A tyrosine, set among hydrophobic and charged side chains on a mostly helical surface, marks the site studied here on the MyTH4 domain of human unconventional myosin-XV.

Target sequence: MLTVPLRTPLTQLPAEHHAEAVSIFKLILRFMGDPHLHGARENIFGNYIVQKGLAVPELRDEILAQLANQVWHNHNAHNAERGWLLLAACLSGFAPSPCFNKYLLKFVSDYGRNGFQAVCQHRLMQAMGRAQQQGSGAARTLPPTQLEWTATY

Starting sequence of the 90-residue minibinder: SSEFEIELIEEARQFAKNSPDVKALAKSKDEKEQVALLRRILKQVNKILDRSPDFSDIEKRVIAFAVAGEQGVPVDLFLKAYHIVKAMDQ

All structures are computer models, and the effects on binding are predicted from them, not measured. Mutations are in the binder, and each variant is built on and compared with the best design so far.

F65V, in helix 4, is predicted to bind slightly more tightly. The starting design cannot be placed reliably on the target, whereas this variant docks with V65 against target Y48. The smaller side chain may fit more easily beside that ring, and it is kept.

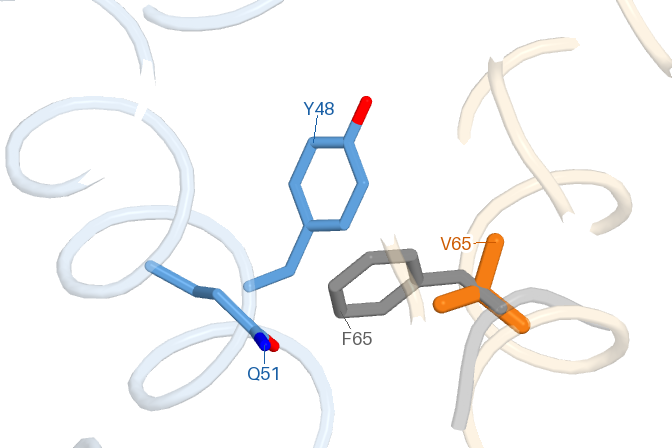
F65V near target Y48 and Q51, with the old side chain gray, the new one orange and target residues blue. Each close-up shows one of several predicted models, with close polar atoms joined by dashes; the description keeps to bonds found in a majority of the models.

A66Y, at the next position, is predicted to be harmful. Alanine rests against target I44, and with tyrosine the binder's placement becomes uncertain, suggesting too little room for a ring.

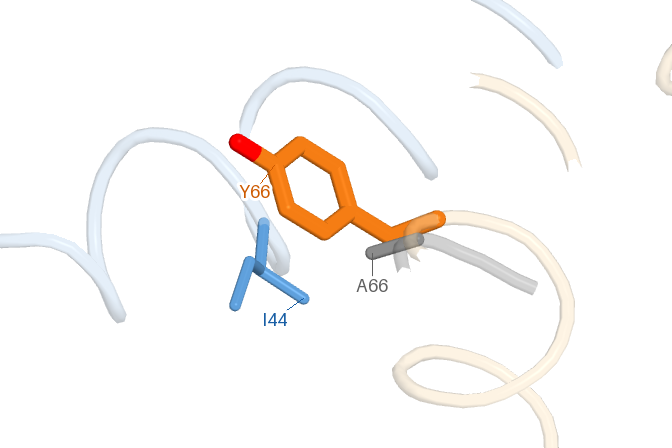
A66Y beside target I44.

E5Y/F55Q/I63L is predicted to bind more weakly. Beforehand, E5 in helix 1 forms a salt bridge with target R30, loop residue F55 has no consistent contact, and I63 in helix 4 grazes target I44 and F45. The variant has no reliable docking. Losing the salt bridge may matter, but the three effects cannot be separated.

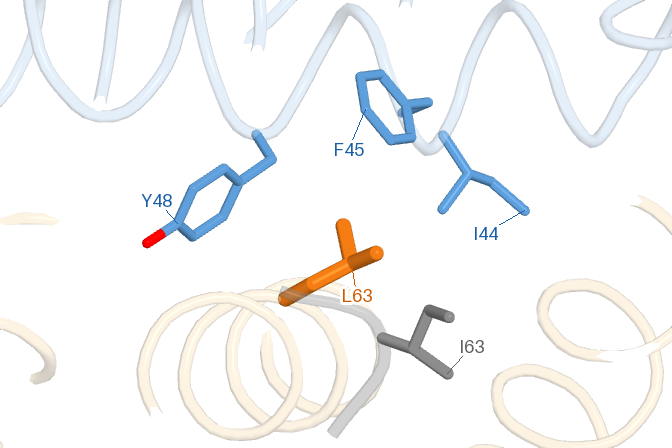
I63L with target I44, F45 and Y48.

R61F, in helix 4, is predicted to be harmless, though no improvement. It removes a salt bridge to target E20 and leaves the docking uncertain, so the contacts do not explain the tolerance. R61 stays.

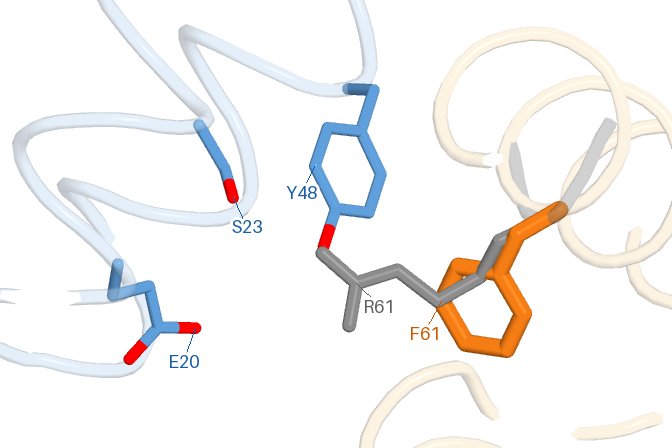
R61F near target E20, S23 and Y48.

E5Q alone is predicted to be harmful. Glutamine is similar in size to glutamate but lacks the charge that pairs with target R30, and no dependable complex emerges. The design at this stage may rely on that attraction.

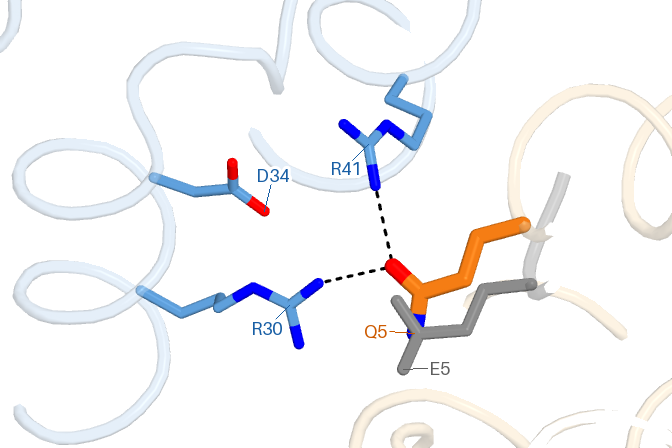
E5Q with target R30, D34 and R41.

With A66Q, the design is predicted to bind more weakly. Alanine's contact with target I44 gives way to an unresolved arrangement, as it does with tyrosine. A longer side chain seems hard to accommodate in this version of the interface.

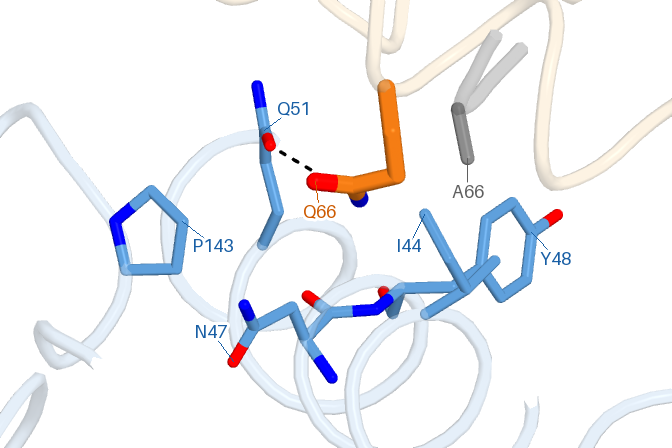
A66Q near target I44, N47, Y48 and Q51.

L79W, in helix 5, is predicted to be harmful. Leucine only brushes target Y48 and K52, and the larger tryptophan leaves the binder without a settled position. Added bulk is apparently no way to exploit this loose contact.

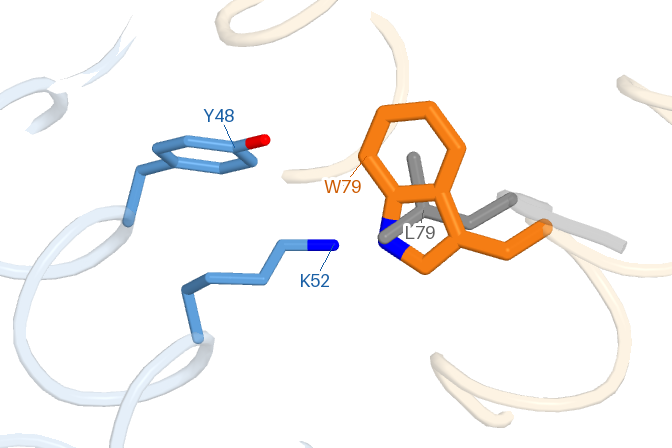
L79W beside target Y48 and K52.

I6D/V75F/D76T is predicted to bind far more tightly. In helix 1, I6 lies against target H38, whereas D6 forms a salt bridge with target R41. In helix 5, V75 just reaches target Q51, while F75 nestles among target Y48, Q51, K52 and A55. T76 skims target A55, where D76 has no stable partner. The new charge pair and broader packing are both plausible causes, but neither is tested alone. All three mutations join the best design so far.

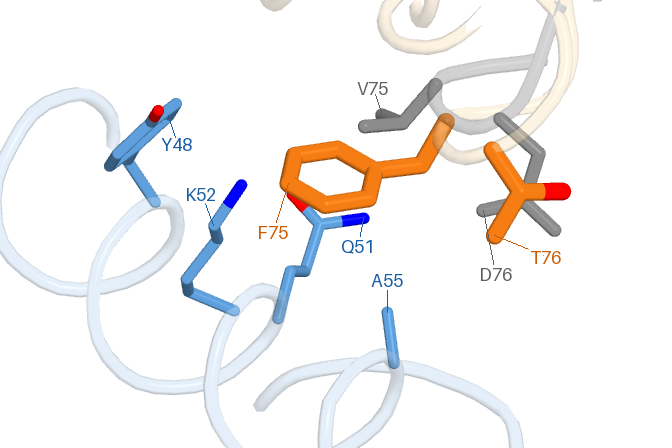
V75F and D76T with target Y48, Q51, K52 and A55.

V65Y is predicted to bind far more weakly. Like valine, tyrosine contacts target Y48, and it adds a hydrogen bond to target Q51. Binder S2 and R61 gain hydrogen bonds too, but R61 approaches the like-charged target K52, and binder I58 loses target L27. The ring may shift helix 4 at a cost that the new bonds do not repay.

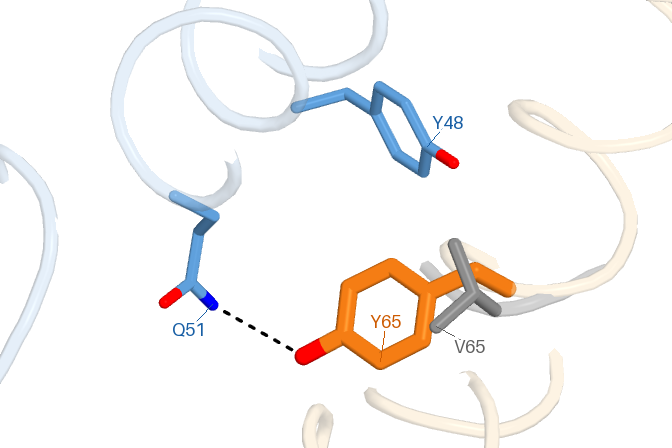
V65Y beside target Y48 and Q51.

I9W, in helix 1, is predicted to be very harmful. Isoleucine leans on target R41, and with tryptophan there is no trustworthy model of the complex. The double ring may be too large for this position.

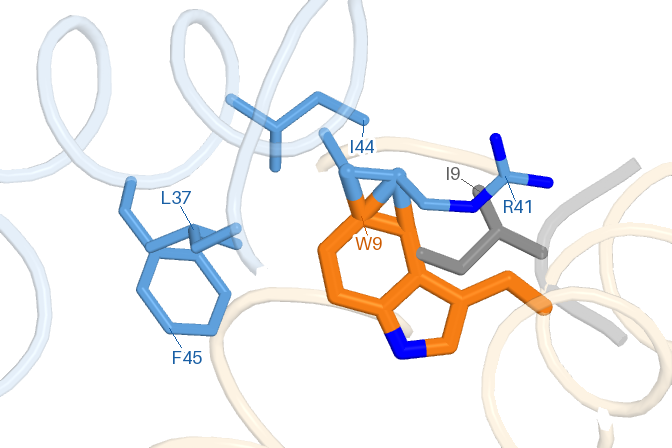
I9W among target L37, R41, I44 and F45.

D54E/V65F/A66Q is predicted to bind more weakly. Loop position 54 still grazes target R30, and positions 65 and 66 still meet target Y48 and I44, respectively. Elsewhere, binder I9 and T76 gain packing while S2 and I63 lose it, and E5 gives up a salt bridge to target R41. Extra bulk on helix 4 may be responsible, consistent with the earlier single mutations.

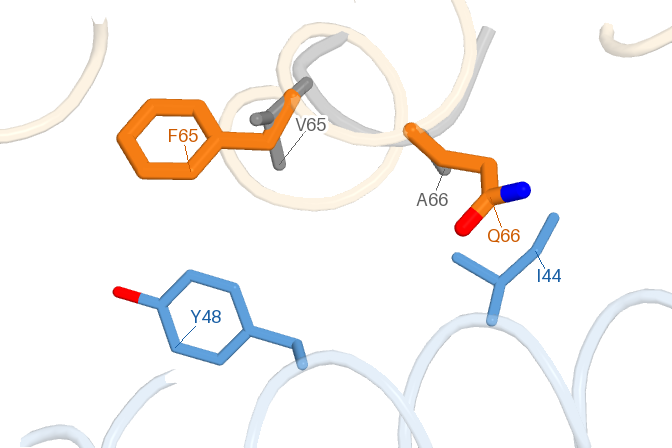
V65F and A66Q with target I44 and Y48.

L79D is predicted to be helpful. Leucine's marginal contacts with target Y48 and K52 are replaced by a salt bridge to that lysine, although binder I63 slips off target F45. Given the tryptophan result, this position appears to benefit from complementary charge more than from size. D79 is retained.

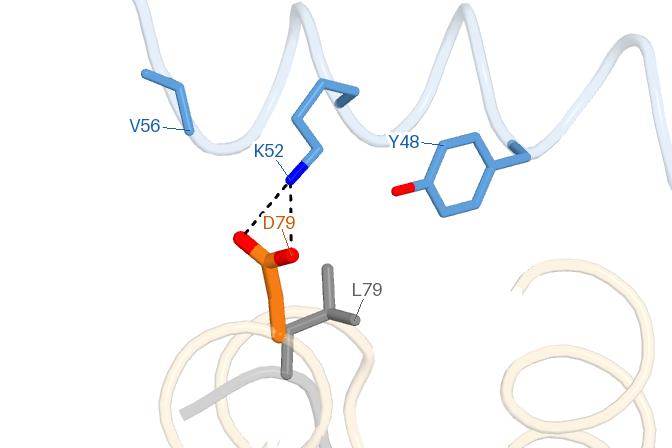
L79D near target Y48, K52 and V56.

V62A, in helix 4, is predicted to bind more tightly. Valine contacts target L27, I44, F45 and Y48, and alanine keeps only F45 and Y48. However, binder R61 now lies against target Y48 and hydrogen bonds to it, and binder I63 regains target F45. Trimming one side chain may let its neighbours settle more closely. This becomes the best design so far.

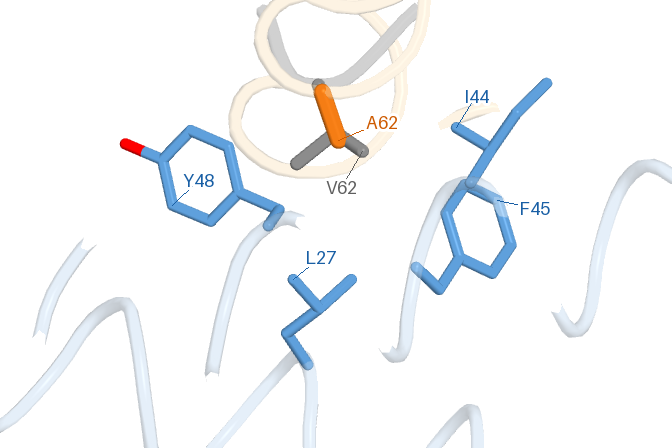
V62A among target L27, I44, F45 and Y48.

I9F is predicted to leave binding about unchanged. Phenylalanine keeps isoleucine's contact with target R41 and extends to A40 and I44, while binder I63 loses target F45, so gain and loss may cancel. A single ring seems to fit where tryptophan, in an earlier background, does not. I9 stays.

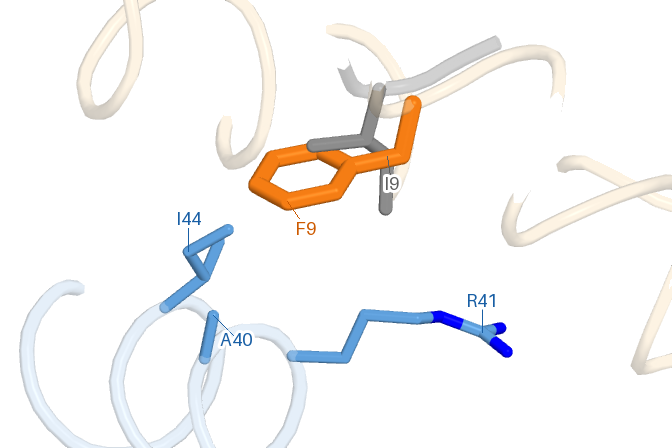
I9F with target A40, R41 and I44.

E5Q/V65Y/H83N is predicted to be harmless overall, and is not adopted. The salt bridges from position 5 to target R30 and R41 become hydrogen bonds, position 65 stays on target Y48, and position 83 in helix 5 loses faint contacts with target E20 and K52. Binder R61 stops resting on target Y48 but also escapes the charge of target K52. Both E5Q and V65Y are predicted to be harmful in earlier backgrounds. The mutations accepted since, or the accompanying ones, may offset them, but no variant shows which.

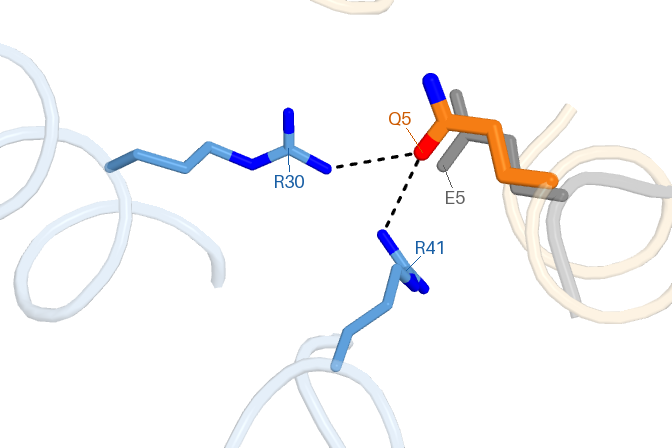
E5Q beside target R30 and R41.

L38F/L42V/A66Q is predicted to bind about as tightly as the best design so far, and is set aside. Positions 38 and 42, in helix 3, have no lasting target contact before or after, and Q66 meets target I44 as alanine does. Binder S1 picks up target H36 and R41, R61 and I63 lose packing, and R61 moves clear of target K52. The cost of glutamine at position 66 thus seems to depend on the surrounding sequence.

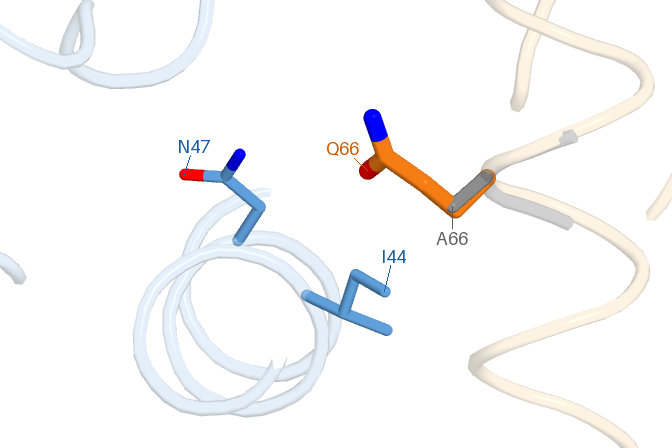
A66Q near target I44 and N47.

E59W/A66V/H83N is predicted to bind far more weakly. In helix 4, E59 lies against target R30 and F45 and pairs with the arginine's charge. Tryptophan extends that packing to target L37 and R41 but forfeits the salt bridge. V66 keeps target I44, and N83 again sheds histidine's light contacts. Among other shifts, binder E5 also loses its bridge to target R30. Depriving that arginine of both acidic partners is a likely cause, though E59W is not tested alone.

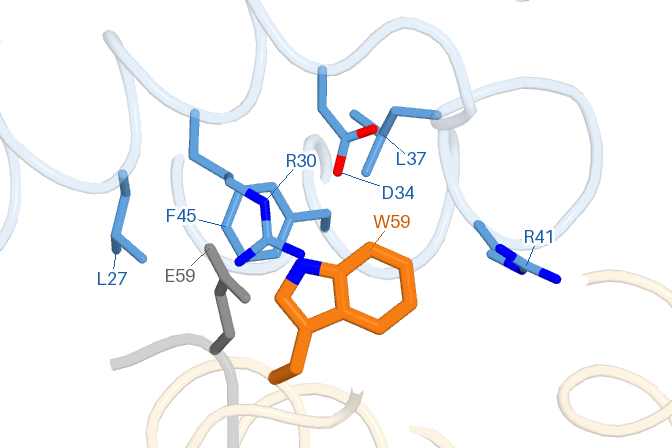
E59W among target R30, L37, R41 and F45.

The best design overall carries I6D/V62A/F65V/V75F/D76T/L79D. It is predicted to bind far more tightly than the start, through a confidently modelled interface.

Final sequence: SSEFEDELIEEARQFAKNSPDVKALAKSKDEKEQVALLRRILKQVNKILDRSPDFSDIEKRAIAVAVAGEQGVPFTLFDKAYHIVKAMDQ

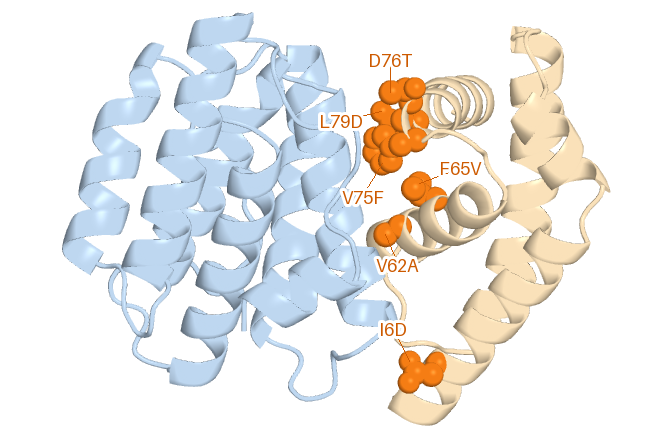
The final complex, with the target pale blue, the binder pale orange and side chains that differ from the start as orange spheres.

The predictions favor a binder whose helix 4 presents compact side chains to the hydrophobic patch of target I44, F45 and Y48: alanine at 62 and 66 and valine at 65, supported by I58 and I63. Binder R61 links target E20 and Y48, although it appears replaceable in an early background. On either side, the favored design places isoleucine at 9 against target R41, with phenylalanine tolerated, and a phenylalanine at 75 across target Y48, Q51, K52 and A55.

Around this core, the models favor acidic residues facing the target's basic ones: binder E5 and E59 for target R30, E5 and D6 for target R41, and D79 for target K52. They argue against tryptophan at 9 or 79, and probably at 59. Larger side chains at 65 or 66 and loss of the charge at 5 are also best avoided, since they are predicted to be tolerated only in some combinations and helpful in none of those tried.